# Design review: an antibody Fv against a putative Algoriphagus endonuclease

Target, a putative endonuclease from Algoriphagus: MAALYVLFSEKLNKYYVGACTNLERRLYEHDIGHSKFTSTGIPWILVYQETFDDLQAAKRRESQIKKMKSRKYIEVLISSVQ

Starting Fv: VH: QVQLQESGPGLVKPSQTLSLTCSFSGFSVSSKFFAIGWIRQPSGKGLEWLAHINSNGNTNYNPSLKSRLTISKDTSKNQVSLKITSVTAADTAVYFCAHLEGLIYYFDYWGQGTLVTVSS VL: DIQMTQSTSSLSASVGDRVTITCRASQSILYNLNWYQQKPGKAVKLLIYYASYLYSGVPSRFSGSGSGTDYTLTISSLQQEDFATYFCQQSLNYPLTFGQGTKLEIK

Modelled complex:
């Protein structure tokens, strides 16, 4: 089991997109600043996720979302599950 | 100033429809992710989420009551309404409306509540 | 549905005490946990969101912590105005659900 996830930093007013195999552990790592790309925007809040059978599928989805380079696209994804 | 105020009938007879209105003002529309929701509290008991309606019009209902609930909005009046059909004594409660921050999902502004009693 | 349990329904304390209120979810809620304060005749107030972040305007003596299924609200030095009922609420899945509340009383 793996996840595509989206975090939001209120401090930076920015989204972060990632993929992992253990979301609870990964959220902890972001919270304590062990991730280089997210350490400056703590706290990061989970605002969206998608579950996949394996990490490769989650990483493909992550890459697809990142290639859009669109805050609006991310916000559409978040609102689709509300 | 963010303000929410509930308006309701006070007393409703069993089997009738309970209608509630939330009038709100003072929050920024710059956030794309907000909703107005209804939460109730029977005397001496806990809080129960009933429904909310997002700024984009999407609705969510507590499935335990979904067949009896209808939430709607009137954007021109800054009002959200809740109807509960076929009421019984179990629907006696204080009813709150509240602003839900839809991105992080917390209820940051609440009305004072309005008591509704279901009695013959 | 995710059930939220506050095992202590009532708790007595004195001004100046450190108070801890606990909340347990029936499954992991990934920090999607909020804390509220309710006083009779007053609007409910948000204190803590996403397990540990202090809402704007809330005194710094309030703090939240926890992970997985187990979360706590701490008041570091209890004040007279803190006597109230405290509710946790999960925001991971619908239906949104609240704990039954913990009433904090003076004694």
């Amino acid at each position: 089991m793996a996840a595509l996830y989206v975090l939001f930093s209120e401090k930076l007013n920015k989204y972060y997109v990632g993929a992992c195999t253990n979301l609870e552990r990964r959220l902890y790592e972001h919270d304590i600043g062990h991730s280089k790309f997210t350490s400056t925007g703590i706290p990061w809040i989970l605002v969206y996720q998608e579950t996949f059978d394996d990490l490769q599928a989650a990483k493909r989805r992550e890459s697809q979302i990142k290639k859009m380079k669109s805050r609006k696209y991310i916000e559409v994804l978040i609102s689709s599950v509300q | 100033q963010v303000q929410l105020q509930e308006s309701g009938p006070g007393l409703v007879k069993p089997s009738q429809t309970l209608s509630l209105t939330c009038s709100f003002s003072g929050f920024s529309v710059s956030s794309k992710f907000f909703a107005i929701g209804w939460i109730r509290q029977p005397s001496g008991k806990g809080l129960e989420w009933l429904a909310h309606i997002n700024s984009n019009g999407n609705t969510n209902y507590n499935p335990s009551l979904k067949s009896r609930l209808t939430i709607s909005k009137d954007t021109s009046k800054n009002q959200v309404s809740l109807k509960i059909t076929s009421v019984t004594a179990a629907d006696t409660a204080v009813y709150f409306c509240a602003h839900l921050e839809g991105l992080i999902y917390y209820f940051d502004y609440w009305g004072q509540g309005t008591l509704v009693t279901v009695s013959s | 549905d995710i059930q939220m349990t506050q095992s202590t329904s009532s708790l007595s304390a004195s001004v100046g005490d450190r108070v801890t209120i606990t909340c347990r979810a029936s499954q992991s809620i990934l920090y999607n946990l909020n804390w509220y304060q309710q006083k009779p005749g007053k609007a409910v107030k948000l204190l803590i969101y996403y397990a540990s972040y202090l809402y704007s305007g809330v005194p710094s003596r309030f703090s939240g912590s926890g992970s997985g299924t187990d979360y706590t609200l701490t008041i570091s030095s209890l004040q007279q105005e803190d006597f109230a009922t405290y509710f946790c609420q999960q925001s991971l899945n619908y239906p949104l659900t609240f704990g039954q509340g913990t009433k904090l009383e003076i004694k």

The site spanned two target helices and the strands and loops beside them. The light chain covered target Leu23, Glu24, Leu27 and Asp31 on one helix, along with Ile45 and Leu46. The heavy chain reached a hydrophobic patch formed by target Phe8, Val47 and Ile78, as well as Glu10, Glu75 and the terminal Gln82.

Binder residues carry H: or L: for the heavy or light chain, target residues have no prefix, and numbering is sequential along each chain. All structures and binding outcomes here are predictions, with no experimental measurements behind them. Each step was compared with its parent, the best design up to that point.

## 1. H:N58H

Following H:N58H, the target was predicted to be bound less well than by the parent. H:Asn58, in CDR-H2, had only grazed Ser79 and Gln82. The histidine variant could not be placed reliably on the target, so no contacts explained the loss. Asparagine stayed.

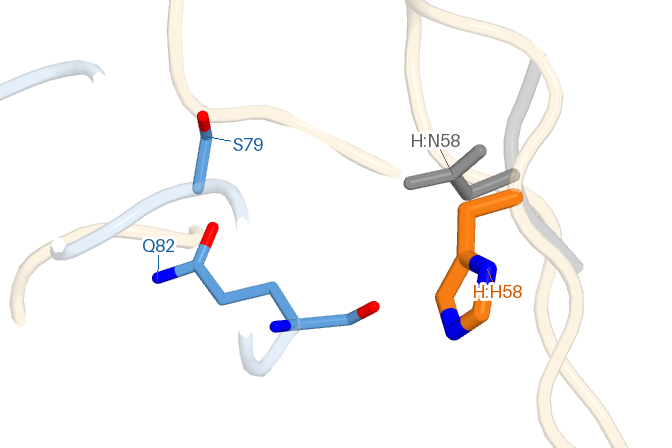
H:N58H is shown with the old side chain in gray, the new one in orange, and target Ser79 and Gln82 in blue. These views use one predicted model apiece and draw its polar contacts as dashes; only those that persist from model to model count as bonds in the text.

## 2. H:N58W

With H:N58W, recognition of the target was expected to deteriorate. Again, the light contact with Ser79 and Gln82 gave way to an uncertain binding geometry. Two unfavorable rings suggested that this position preferred a small polar side chain, and the parent was retained.

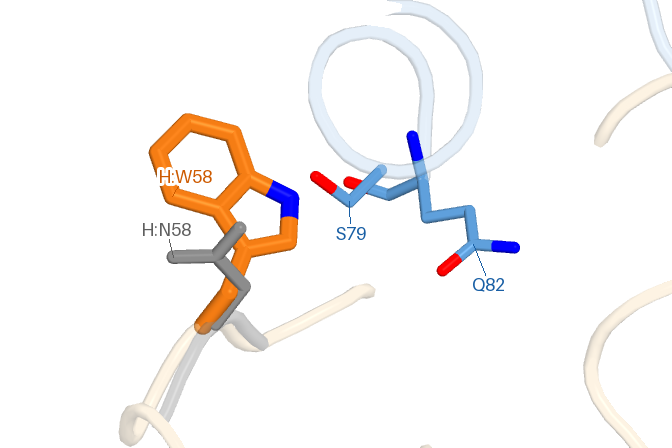
H:N58W is laid onto the earlier design's pose, beside target Ser79 and Gln82.

## 3. L:S52K

In predicted binding, L:S52K made the Fv superior to the parent. L:Ser52 in CDR-L2 had made no stable target contact, whereas lysine formed a salt bridge with Asp31. Its length and positive charge probably let it reach a carboxylate that serine could not. The replacement was carried forward.

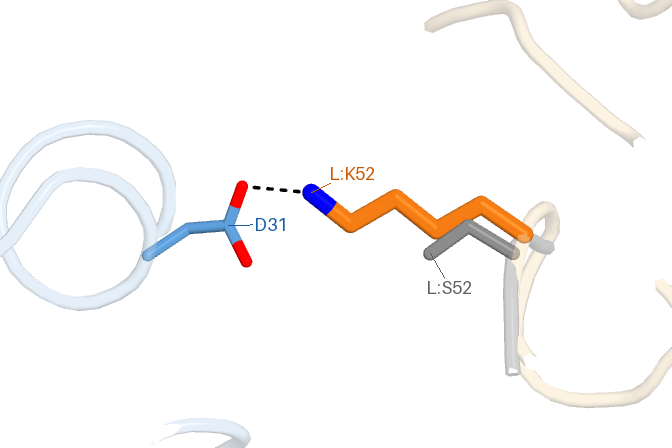
L:S52K is shown with target Asp31.

## 4. H:G102L + H:Y105N

With H:G102L + H:Y105N applied, modelled binding was enhanced. In CDR-H3, H:Leu102 kept the backbone hydrogen bond that glycine had made to Gln82 and added packing against that residue. H:Tyr105 had also rested on Gln82, but H:Asn105 made no lasting contact. Packing thus shifted from one loop position to another, although neither replacement could be credited alone. Both entered the parent.

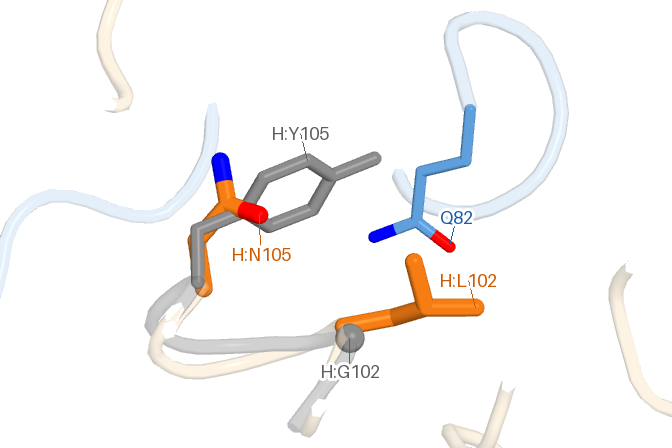
H:G102L + H:Y105N is shown around target Gln82.

## 5. H:N56P + L:S28E

For H:N56P + L:S28E, predicted affinity went down. Position H:56 in CDR-H2 did not engage the target with either residue. In CDR-L1, L:Ser28 had brushed Glu24, and glutamate put a second negative charge beside it. Elsewhere, L:Tyr31 gained packing on Glu24 and L:Tyr49 lost its packing on Glu10. Repulsion was a plausible cause, though proline might also have strained its loop. The pair was dropped.

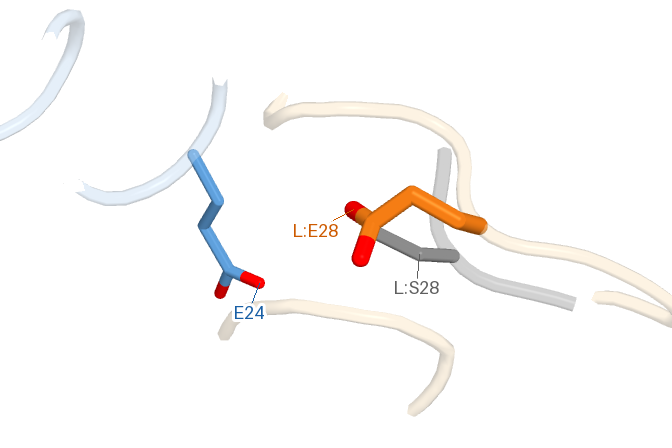
L:S28E is shown next to target Glu24.

## 6. L:Y31H

After L:Y31H, the Fv was predicted to hold the target less well than the parent did. L:Tyr31 in CDR-L1 had lain against Leu27, while histidine made no consistent contact. The smaller, more polar ring probably covered that leucine poorly, and new packing between H:Phe33 and Ser79 did not compensate. Tyrosine was kept.

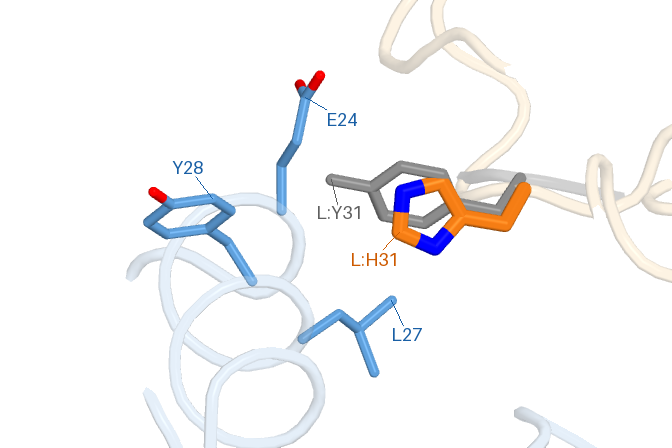
L:Y31H is shown with target Glu24, Leu27 and Tyr28.

## 7. L:Y94F

Once L:Y94F was made, recognition was expected to improve. Both rings at this CDR-L3 position packed against Gln82, so the contacts did not explain the gain. One possibility was that the tyrosine hydroxyl had been partly shielded from water without a hydrogen-bond partner. Phenylalanine was carried forward.

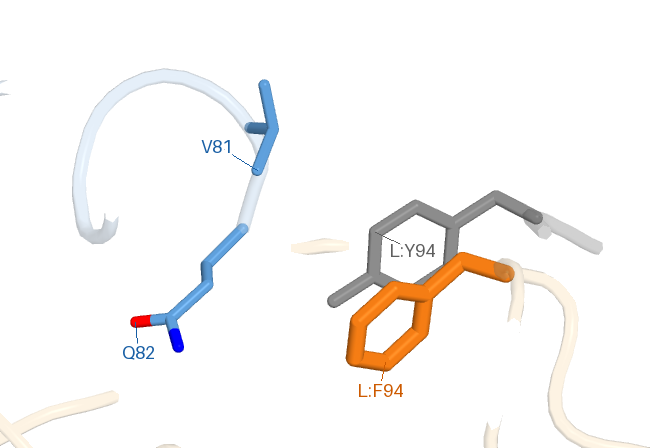
L:Y94F is shown beside target Val81 and Gln82.

## 8. L:L92Y

In computed binding, L:L92Y left the Fv inferior to the parent. L:Leu92 in CDR-L3 had only skimmed Leu46 and Gln49, whereas tyrosine packed against Gln49 and hydrogen-bonded to it. These added contacts did not account for the decline, which might have reflected the cost of fitting a larger ring into the loop. Leucine stayed.

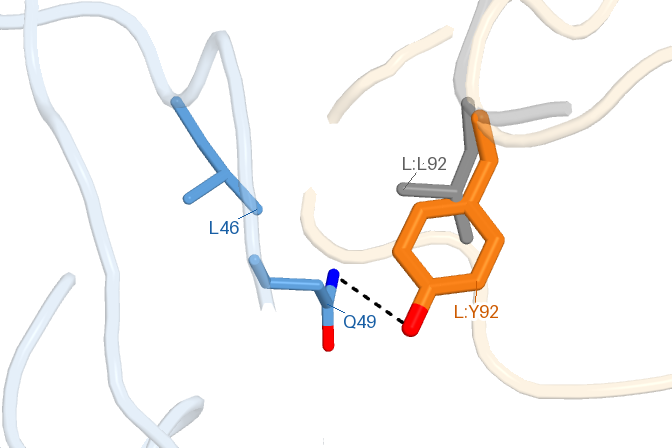
L:L92Y is shown with target Leu46 and Gln49.

## 9. H:I104R + L:Y31I

With H:I104R + L:Y31I applied, predicted binding was sharply reduced. H:Ile104 in CDR-H3 had packed against Glu10 and Ile45, and L:Tyr31 against Leu27. The variant gave no dependable model of the complex, so there was no evidence that arginine paired with Glu10. Disturbing hydrophobic contacts on both chains might have caused the loss, but the two effects could not be separated. Neither replacement was kept.

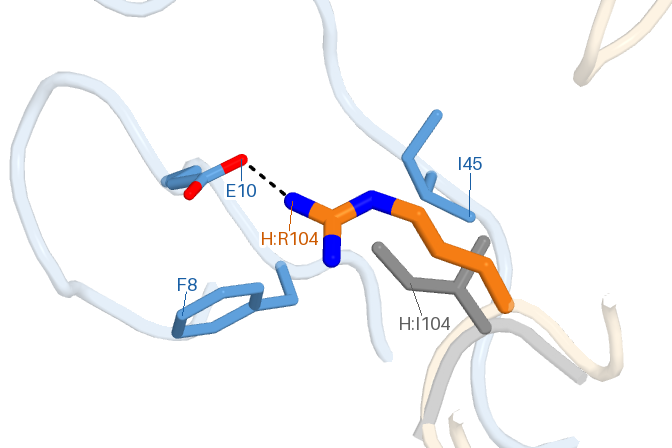
H:I104R is shown with target Phe8, Glu10 and Ile45.

## 10. H:L102Q + H:L103P

For H:L102Q + H:L103P, predicted affinity was about level. H:Gln102 lost leucine's backbone hydrogen bond and packing with Gln82, and only grazed Ser79. H:Pro103 preserved the contacts with Phe8, Val47 and Ile78 and added Tyr15.

H:Phe33 packing and the H:Asn60 hydrogen bond moved from Gln82 to Ser79, which also gained a hydrogen bond from H:Asn58. L:Gly68 lost its backbone bond to Glu24. With the hydrophobic patch still covered, gains and losses apparently balanced. The parent remained unchanged.

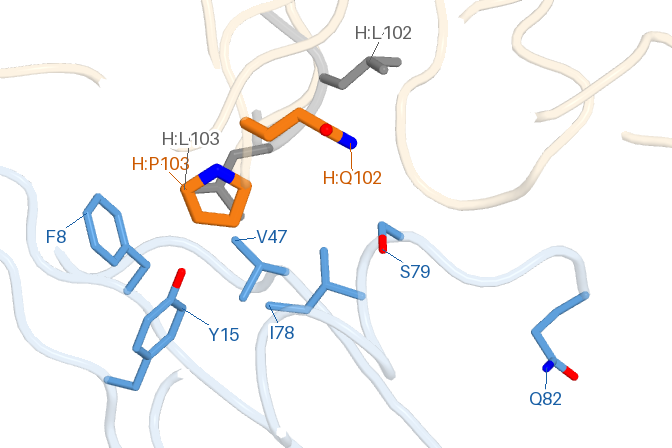
H:L102Q + H:L103P is shown with target Phe8, Tyr15, Val47, Ile78, Ser79 and Gln82.

## 11. H:N60D

Following H:N60D, the target was predicted to be bound more weakly. H:Asn60 in CDR-H2 had packed against Gln82 and hydrogen-bonded to its backbone, but aspartate scarcely met it. H:Ile104 also lost its packing on Glu10. Aspartate lacks the amide's hydrogen-bond donor, and its charge probably suited the target's C-terminal end poorly. Asparagine was retained.

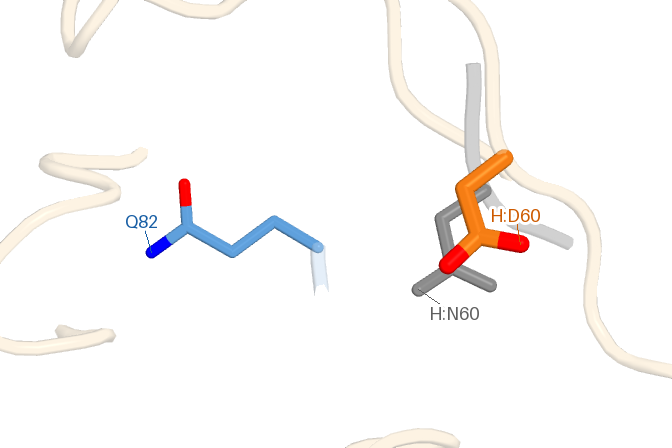
H:N60D is shown beside target Gln82.

## 12. H:L103V

With H:L103V, modelled recognition deteriorated. Valine kept Phe8 and Val47 and picked up Tyr15, but no longer reached Ile78. H:Asn105 gained a hydrogen bond to Gln82, while H:Phe33 lost its packing there and L:Gly68 lost its bond to Glu24. Leucine and the proline of step 10 had both touched Ile78, suggesting that spanning the patch to this helix mattered. Leucine stayed.

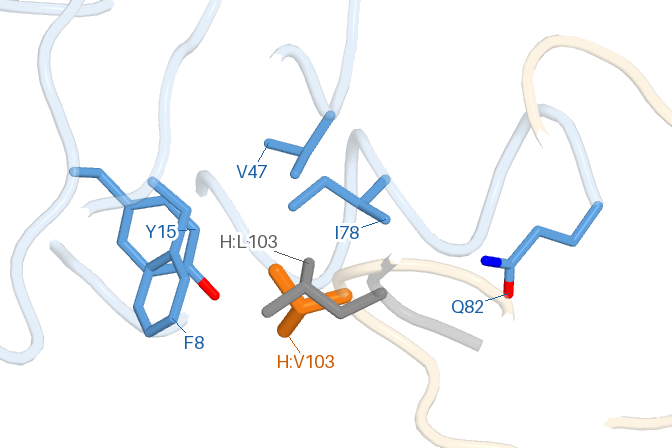
H:L103V is shown with target Phe8, Tyr15, Val47, Ile78 and Gln82.

## 13. H:E101N + H:Y106R

In predicted binding, H:E101N + H:Y106R put the Fv ahead of the parent. In CDR-H3, H:Glu101 had made no stable contact and H:Tyr106 had only brushed Glu10. Afterward, H:Asn101 lightly touched Glu10 and H:Arg106 formed a salt bridge with it.

Removing an acid and adding a base near this carboxylate plausibly helped, though neither change was tested alone. The gain came despite lost hydrogen bonds from H:Asn60 to Gln82 and from L:Tyr49 to Glu10, and lost H:Ile104 packing on Glu10. Both replacements were carried forward.

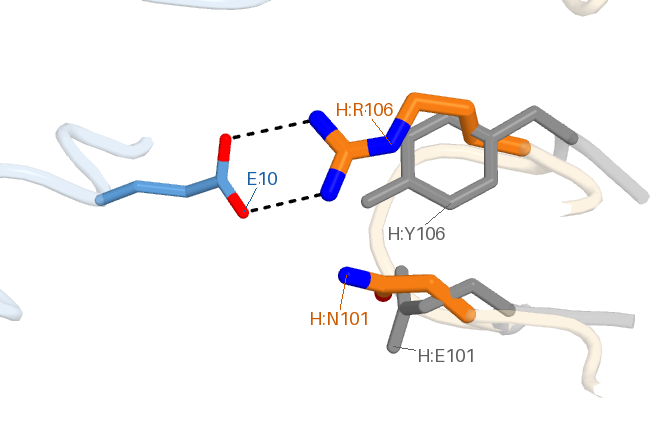
H:E101N + H:Y106R is shown around target Glu10.

## 14. H:K32P + H:N101R

With H:K32P + H:N101R applied, computed binding was reduced. H:Arg101 turned a glancing contact with Glu10 into a salt bridge, and H:Ile104 regained its packing there. In CDR-H1, however, proline lost lysine's contact with Glu75, and neighboring H:Phe33 came away from Ile78 and Gln82. Disruption of that loop might have outweighed the new bridge, but the arginine's own effect remained unknown. The pair was dropped.

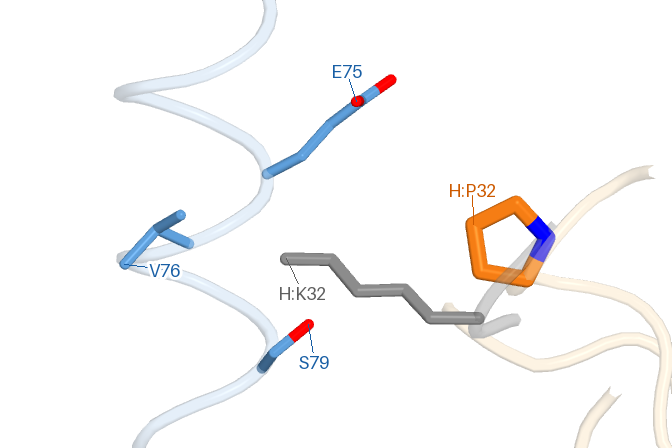
H:K32P is shown with target Glu75, Val76 and Ser79.

## 15. L:L30H + L:Y49I

For L:L30H + L:Y49I, predicted affinity fell steeply. In CDR-L1, L:His30 retained leucine's contacts with Leu23, Glu24, Leu27 and Leu46 and added a hydrogen bond to Glu24. Framework L:Tyr49 had packed against Ile45, whereas isoleucine merely grazed Glu10. L:Tyr50 gained packing on Trp44, and L:Tyr31 lost it on Glu24. A polar ring among three leucines, reduced cover for Ile45, or both could have been responsible. The parent was kept.

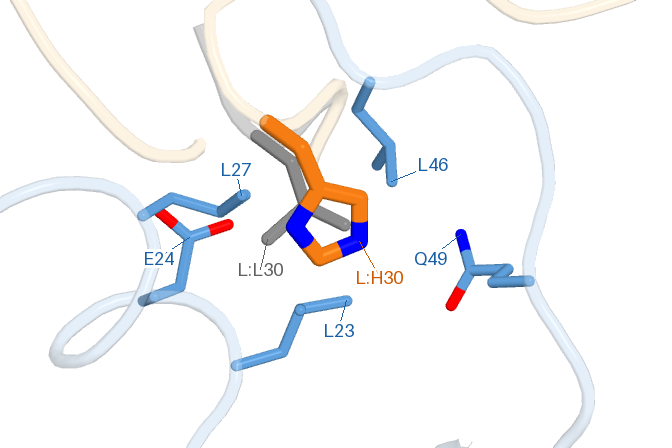
L:L30H is shown with target Leu23, Glu24, Leu27, Leu46 and Gln49.

## The resulting design

The best design overall came from step 13: VH: QVQLQESGPGLVKPSQTLSLTCSFSGFSVSSKFFAIGWIRQPSGKGLEWLAHINSNGNTNYNPSLKSRLTISKDTSKNQVSLKITSVTAADTAVYFCAHLNLLINRFDYWGQGTLVTVSS VL: DIQMTQSTSSLSASVGDRVTITCRASQSILYNLNWYQQKPGKAVKLLIYYAKYLYSGVPSRFSGSGSGTDYTLTISSLQQEDFATYFCQQSLNFPLTFGQGTKLEIK

It carried H:E101N + H:G102L + H:Y105N + H:Y106R + L:S52K + L:Y94F. It was predicted to bind far better than the starting Fv, and its interface was modelled with confidence.

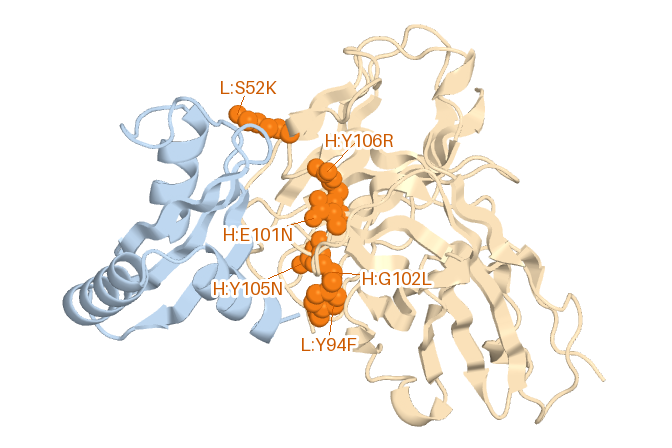
The whole final complex is shown with the target in pale blue, the binder in pale orange, and side chains that differ from the start as orange spheres.

## What this target wants from a binder

The predictions favored nonpolar cover for the target's hydrophobic surfaces. H:Leu103 spanned Phe8, Tyr15, Val47 and Ile78, with H:Phe33 also on Ile78. H:Ile104, L:Tyr49 and L:Tyr50 covered Ile45, while L:Leu30 and L:Tyr31 met the leucine patch around Leu27.

Around that core, they favored basic side chains facing target acids: L:Lys52 at Asp31, and H:Arg106, together with neutral H:Asn101, at Glu10. Near Gln82, they preferred phenylalanine at L:94, asparagine at H:58 and H:60, and H:Leu102 paired with H:Asn105.

They disfavored aspartate at H:60, rings at H:58, valine at H:103, histidine at L:31 and tyrosine at L:92. Paired replacements gave less certain warnings against an acid at L:28, proline at H:32 or H:56, polar residues at L:30 or H:104, and isoleucine at L:31 or L:49. An extra hydrogen bond or salt bridge did not guarantee better predicted binding, particularly when hydrophobic packing was lost elsewhere.